# Side-chain chemistry of a minibinder against a cytochrome c domain

This site on a cytochrome c domain-containing protein from Methylophilaceae mixes aromatic and aliphatic side chains with charged, glycine-containing loops. A binder must cover the oily surfaces without depriving the neighbouring polar groups of hydrogen-bond partners.

Target sequence: MNGAPKFQNNRDWASIIKEGKIHVIAEAYNGVRKMPAKGGKPDLTLEDFSGALIYMVNASGGNWSTPTEQEYIKIKNKLSKLSSKK

Starting minibinder, 81 residues in three helices and their loops: SFNMSMAEEAEIFKYMDEIFEAYSKRLPEVSEEQYEEMRRFYEENKDLILEAARKNGITKEEMVSALFAAIFYLNYGRGNQ

In silico complex, binder last:
Amino acid sequence: MNGAPKFQNNRDWASIIKEGKIHVIAEAYNGVRKMPAKGGKPDLTLEDFSGALIYMVNASGGNWSTPTEQEYIKIKNKLSKLSSKK
Amino acid sequence: SFNMSMAEEAEIFKYMDEIFEAYSKRLPEVSEEQYEEMRRFYEENKDLILEAARKNGITKEEMVSALFAAIFYLNYGRGNQ
Repeated sequence: MNGAPKFQNNRDWASIIKEGKIHVIAEAYNGVRKMPAKGGKPDLTLEDFSGALIYMVNASGGNWSTPTEQEYIKIKNKLSKLSSKK
Repeated sequence: SFNMSMAEEAEIFKYMDEIFEAYSKRLPEVSEEQYEEMRRFYEENKDLILEAARKNGITKEEMVSALFAAIFYLNYGRGNQ
């Protein structure tokens, strides 16, 4: 296998884990909020989405705990700044 | 879960195609190659994705669409309108 010289724009789990819980959850959930309406925008709370994402991360080599109240505050602050850009 | 019906799985793939089409109209640089990479990610991680959805009370359709949107945004969406 010659292996492609670079990852094909998909992040592997190790890369995601390295970016950190708060940053990844905020950025990923911002993507969920910006989903085109044609795709049937999912009715997901941040908490439900975070739980599912953390489950997958932990099954894939991570060790992320459920976000604390303080961590959710930080996540929501990042999300607020992202949405103000329009 | 390996108990998912053939009709349910076909509906998920149809849903994935619809999401890709919607994104392609808004982000012309998203290629069929990038979509195929994301389908491959789903296929390689399907059991994990569906189990994560089940454990968190999320329908499989909601989870697949949310994961697509999240991955597209993480790879392409920063600063993107």

All structures were predicted, and every shift in binding was calculated from them rather than measured. Each mutant was made from, and compared with, the parent sequence, meaning the best design up to that point. Positions refer to the binder, while residues named by letter and number belong to the target unless marked otherwise.

## The three-helix binding face

The first mutant combined Y to D at position 15, F to H at position 41, M to L at position 63 and I to P at position 71. The tyrosine had contacted G39 and G40, the phenylalanine W13, and the methionine A52 and M56; the isoleucine had no stable partner. Computed binding went down. The binder shifted, and no new residue held a contact. Lost packing and a proline within helix 3 may both have contributed.

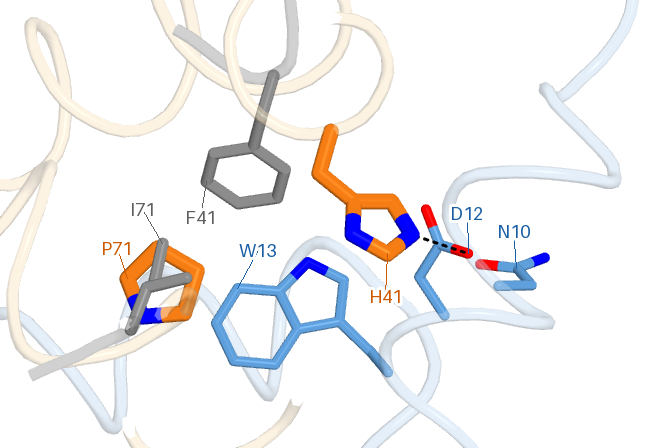
F to H at position 41 and I to P at position 71, with old side chains gray, new ones orange, and target N10, D12 and W13 blue. Dashes in these pictures mark polar contacts in a single prediction; the description keeps to bonds found in a majority of the models.

Next came Y to N at position 23, A to V at position 52, K to E at position 55 and Y to H at position 73. Position 23 had touched P36; position 52, A52, Y55 and M56; position 55, Y55; and position 73, E27, N30 and G31. The mutant ranked far lower. No reliable binding mode emerged, so contacts could not explain the loss.

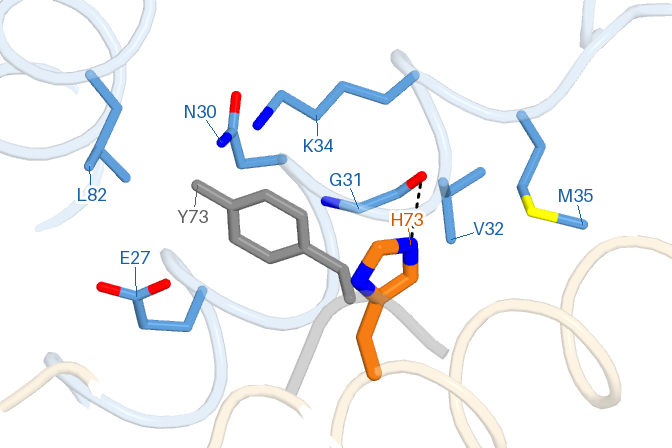
Y to H at position 73, with target E27, N30 and G31.

K to F at position 55 and S to M at position 65 replaced residues lying against Y55 and M35, respectively. Predicted affinity was lower. Phenylalanine retained Y55 and methionine met L44, but the binder moved, losing packing on W13 and a hydrogen bond to N30, perhaps to accommodate the added bulk.

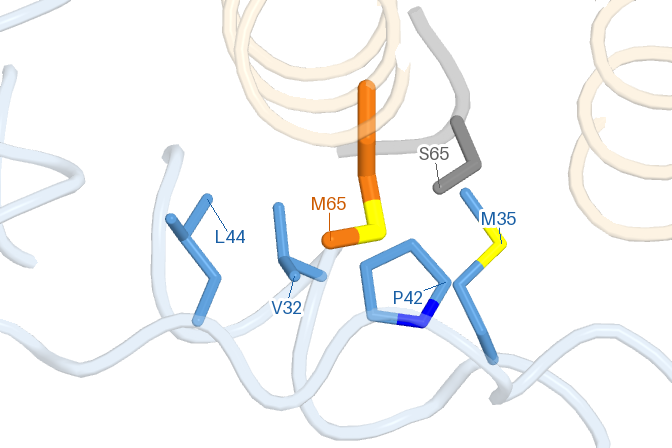
S to M at position 65, with target M35 and L44.

M to D at position 63 and S to Y at position 65 altered the methionine on A52 and M56 and the serine on M35. The modelled interface improved, and this became the parent sequence. In a shifted pose, tyrosine lay against K38, while aspartate hydrogen-bonded to the backbone of D43 and L44. Carboxylates suit exposed backbone amides, which may have offset repulsion from D43.

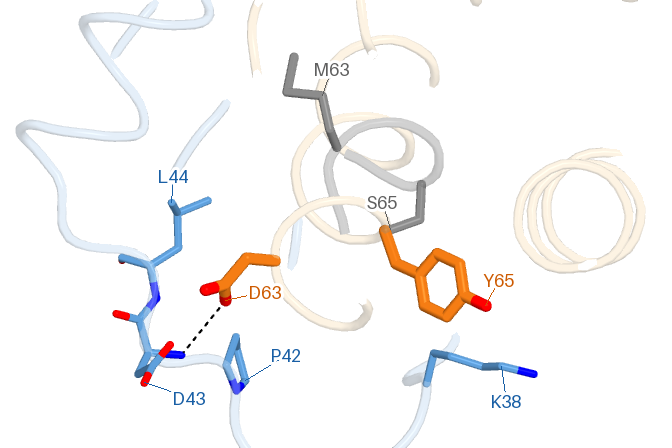
M to D at position 63 and S to Y at position 65, overlaid in the new pose with target K38, D43 and L44.

## Helix contacts around target K38, M35 and Y55

E to S at position 11 and Y to P at position 23 replaced a salt-bridge partner of K38 and a ring touching M35. The ranking was about the same, and the parent sequence stayed. The pose shifted and both contacts vanished, suggesting that neither was essential.

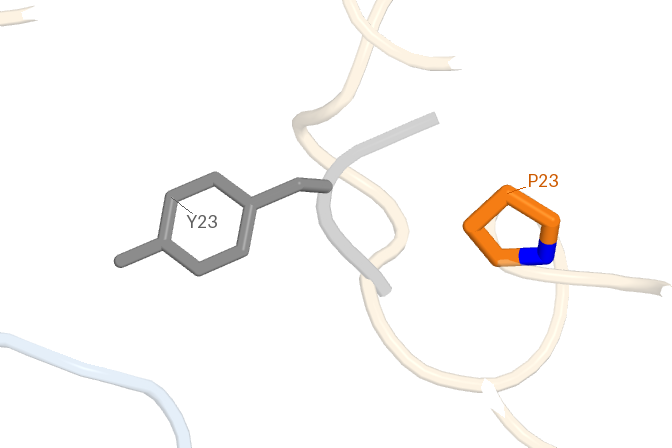
Y to P at position 23, with the old binder laid onto the new pose.

Q to H at position 34 accompanied Y to T at position 73. Glutamine had touched F7, and tyrosine G31, K34 and M35. Computed binding scarcely moved, and neither change was kept. Histidine met N9 and threonine retained only G31, so the ring's wider reach seemed dispensable.

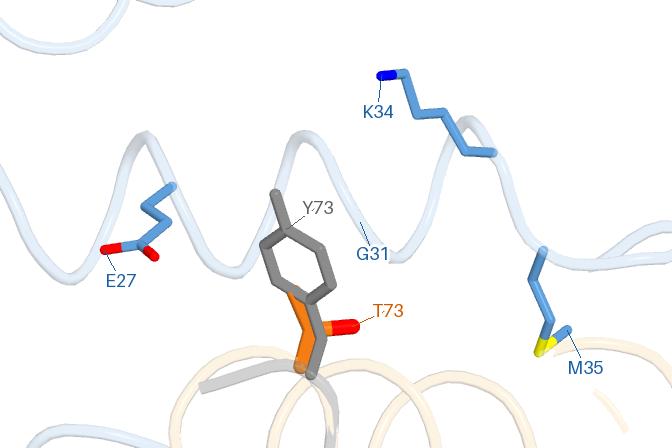
Y to T at position 73, with target G31, K34 and M35.

Another mutant carried P to Q at position 28, K to E at position 55, I to V at position 58 and L to V at position 74. Proline had no steady partner; lysine had touched Y55, isoleucine L44 and D48, and leucine R11, I16, V24 and A28. It came out about level in the prediction and was set aside. Glutamine grazed A4 through F7, positions 55 and 58 kept their partners, and position 74 held I16 and A28, apparently preserving enough packing.

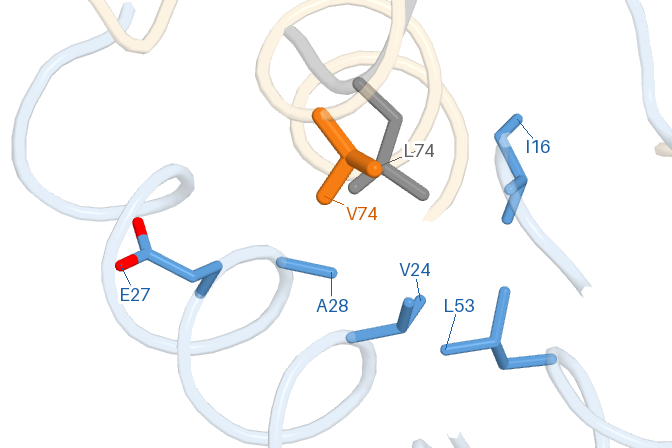
L to V at position 74, with target I16, V24 and A28.

Y to L at position 15 and E to D at position 37 replaced a tyrosine that touched K38 and hydrogen-bonded to the P36 backbone, and a glutamate brushing N9 and N10. Predicted affinity was essentially unchanged, so the parent sequence remained. Neither replacement engaged the target, implying that those contacts had added little.

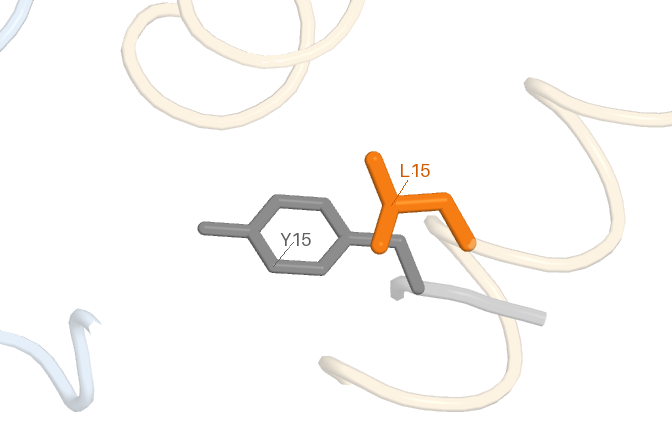
Y to L at position 15, with the old binder laid onto the new pose.

## Helix 3 and its neighbours

Y to W at position 73 was paired with N to M at position 75. Tyrosine had covered G31, K34 and M35, and asparagine had touched R11. Computed binding went up, and both changes were carried forward. Tryptophan touched only G31, whereas methionine reached D12 and I16. Its flexible, nonpolar chain plausibly suited I16, although the changes were not tested separately.

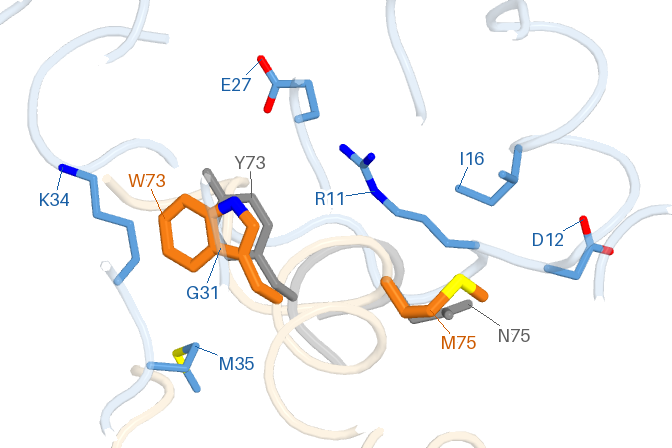
N to M at position 75 and Y to W at position 73, with target D12, I16 and G31.

A to P at position 70, which faced F49, came with N to S at position 80, which had no stable contact. This mutant ranked lower. Proline touched A28 and F49 and serine stayed free, but position 67 lost M56. Lacking an amide hydrogen, proline may have distorted the helix.

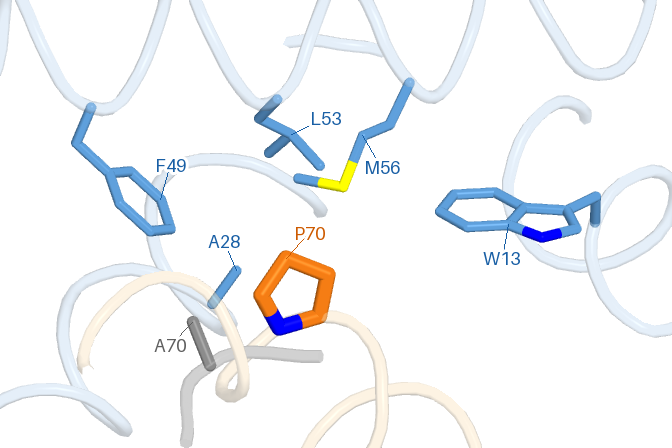
A to P at position 70, overlaid in the new pose with target A28, F49 and M56.

A to V at position 69 and I to Y at position 71 enlarged residues resting on M35 and M56, respectively. The modelled interface deteriorated. Valine kept M35, while tyrosine exchanged M56 for W13. The ring may have fitted poorly, or the branched valine may have strained the helix.

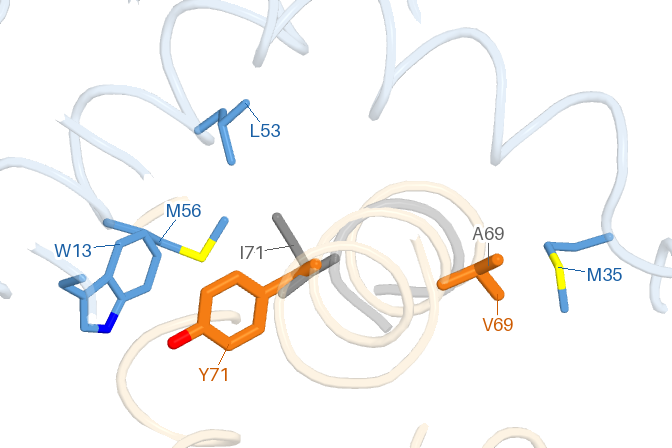
I to Y at position 71 and A to V at position 69, with target W13, M35 and M56.

## Helix 2 and the target's aromatic residues

E to K at position 51, A to V at position 52, I to L at position 58 and L to F at position 67 were made together. The first two sites had shared Y55, position 58 had touched L44 and D48, and position 67 F49; positions 52 and 67 also met A52 and M56. Predicted affinity was much lower. Lysine lost Y55, leucine traded D48 for A52, and phenylalanine traded M56 for L53. Valine kept its partners, but the added volume probably crowded this patch.

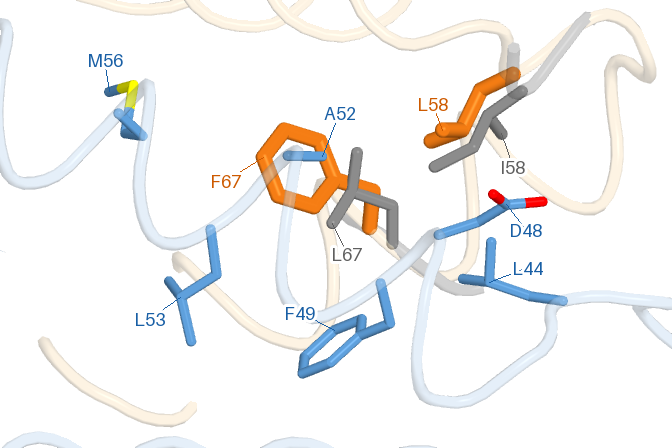
L to F at position 67 and I to L at position 58, with target L44, F49, A52 and L53.

The next mutant combined E to Q at position 18, E to I at position 37, R to S at position 40 and G to D at position 79. Position 18 had formed a salt bridge with K38 and position 37 had grazed N9; the others lacked steady contacts. It came out ahead in the prediction and became the parent sequence. Glutamine met P36, serine stayed free, and aspartate brushed N9 and R11. Isoleucine joined positions 34 and 38 around F7, and burying that ring was a plausible source of the gain.

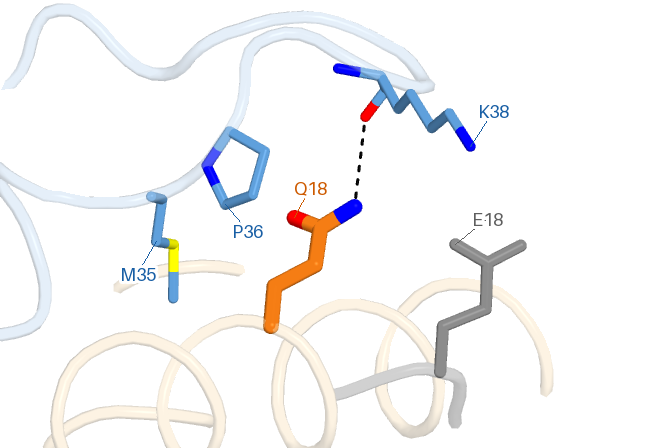
E to Q at position 18, overlaid in the new pose with target P36 and K38.

E to L at position 21, which had no lasting contact, accompanied A to K at position 52, set against A52, Y55 and M56. Computed binding went down sharply. The binder could not be placed with confidence, possibly because a long, charged chain did not fit that nonpolar patch.

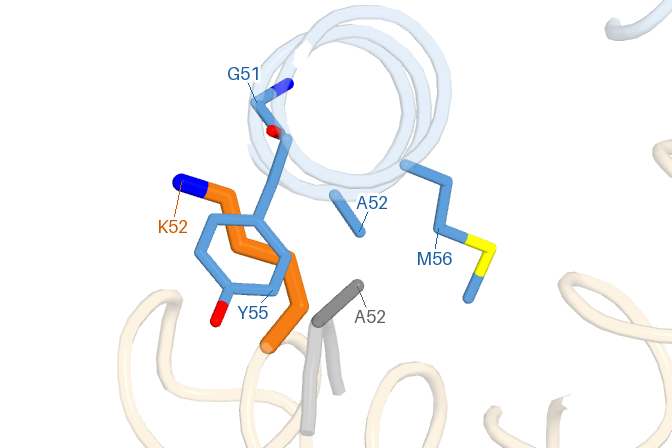
A to K at position 52, with target A52, Y55 and M56.

M to F at position 4 and N to Y at position 45 replaced an unengaged methionine and an asparagine just reaching W13. The mutant ranked higher, and both changes were kept. Phenylalanine made no steady contact, but tyrosine both packed against W13 and hydrogen-bonded to it, making it the likelier contributor.

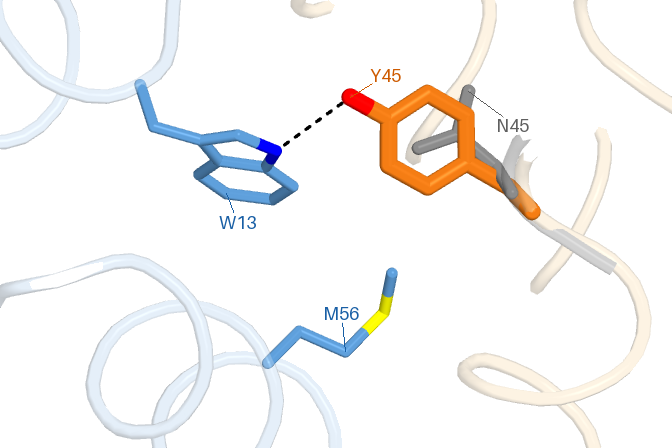
N to Y at position 45, with target W13 and M56.

## The ends of helix 3 and the adjoining helices

E to N at position 62 and N to S at position 80 changed a residue lying on G40 and P42 and one skimming N9 and R11. Predicted affinity was lower. The new asparagine hydrogen-bonded to the G39 and G40 backbone, while serine made no stable contact. These contacts did not clearly explain the decline.

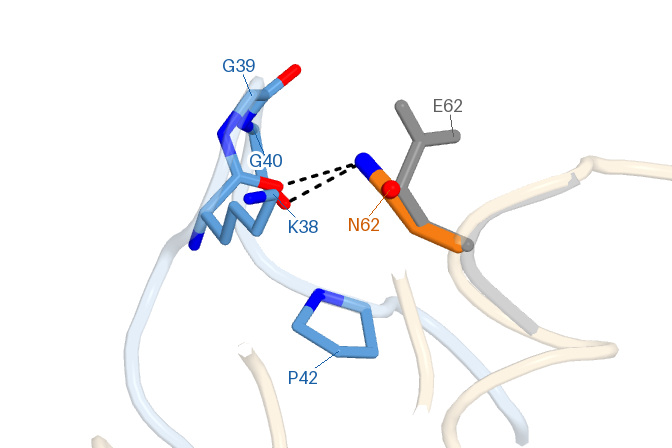
E to N at position 62, with target G39, G40 and P42.

F to P at position 20 and E to Q at position 62 replaced a ring touching F7 and the same glutamate. The pair came out behind in the prediction. Proline lost F7, glutamine only grazed K41 and P42, and position 60 lost its hydrogen bond to K41. Either change could have been responsible.

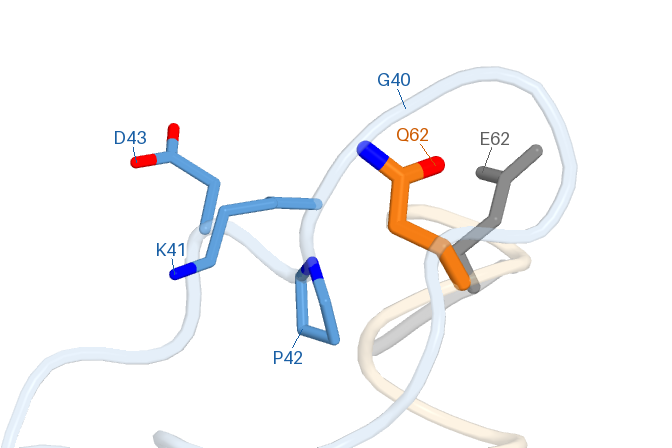
E to Q at position 62, with target K41 and P42.

G to P at position 77, which had no steady partner, came with R to E at position 78, whose arginine formed salt bridges with E19 and E27. Computed binding went down. Neither new residue engaged the target, and helix 1 lost contacts as the pose shifted. Charge reversal beside two carboxylates was a likely cause, though proline may have contributed.

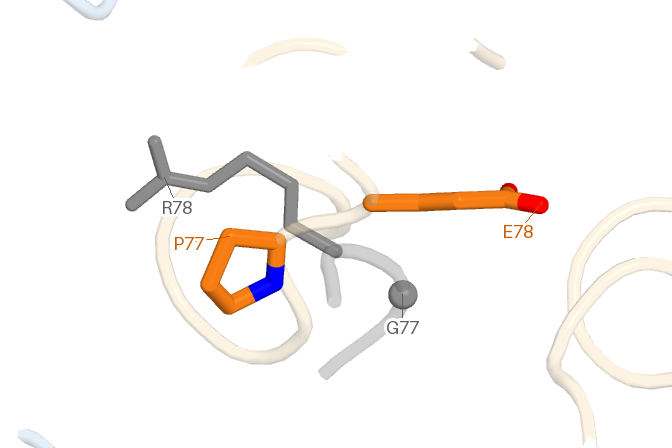
R to E at position 78 and G to P at position 77, with the old binder laid onto the new pose.

A to I at position 52 was combined with M to I at position 75. Alanine had touched A52, Y55 and M56; methionine had contacted W13 and I16 and shared a backbone hydrogen bond with R11. The modelled interface deteriorated greatly. The binder shifted, position 52 lost A52, and position 75 disengaged, suggesting that a branched chain fitted poorly at one or both sites.

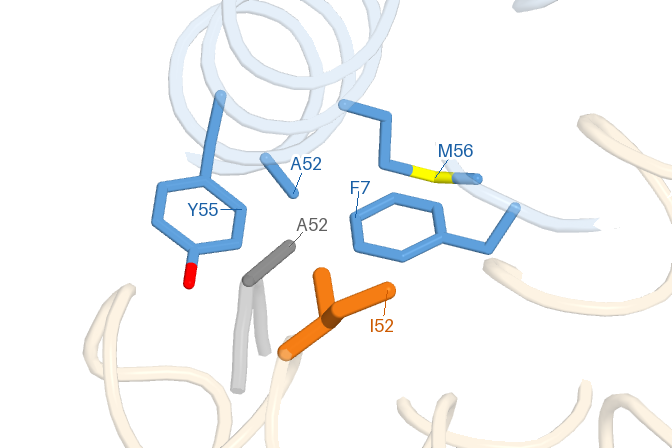
A to I at position 52, with target A52, Y55 and M56.

## The whole interface

The best design was the mutant that introduced M to F at position 4 and N to Y at position 45. It also inherited binder Q18, I37, S40, D63, Y65, W73, M75 and D79, and it ranked far higher than the start, with a confidently predicted interface.

Final sequence: SFNFSMAEEAEIFKYMDQIFEAYSKRLPEVSEEQYEIMRSFYEEYKDLILEAARKNGITKEEDVYALFAAIFWLMYGRDNQ

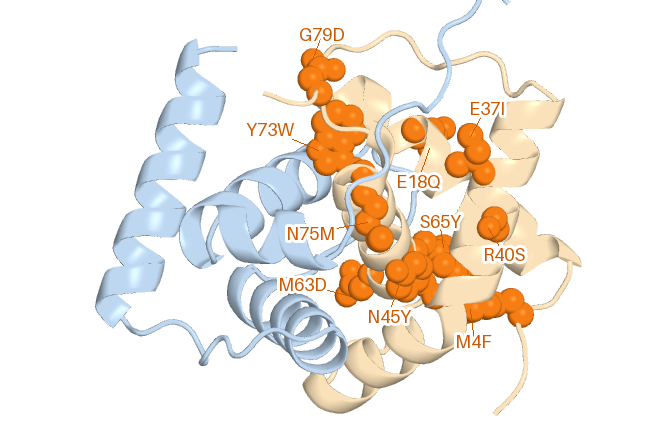
The final complex, with the target pale blue, the binder pale orange, and side chains that differ from the start as orange spheres.

The predictions favored a nonpolar core, with alanine at position 52 against A52, Y55 and M56, and aliphatic residues at positions 67, 70 and 71 over F49, A52 and M56. Around it, they favored isoleucine at position 37 and phenylalanine at position 20 on F7, tyrosine at position 45 on W13, and methionine at position 75 on W13 and I16. The preferred polar residues were glutamate at position 62, aspartate at position 63 for the D43 and L44 backbone, and arginine at position 78 for E19 and E27.

Because changes always came in groups, these individual preferences remain inferences. The clearest thing to avoid was a larger residue at position 52, which appeared in every steep fall in computed binding. The predictions also disfavored mutants with charge reversal at position 78 or proline at position 20, 70, 71 or 77, although proline was tolerated at position 23.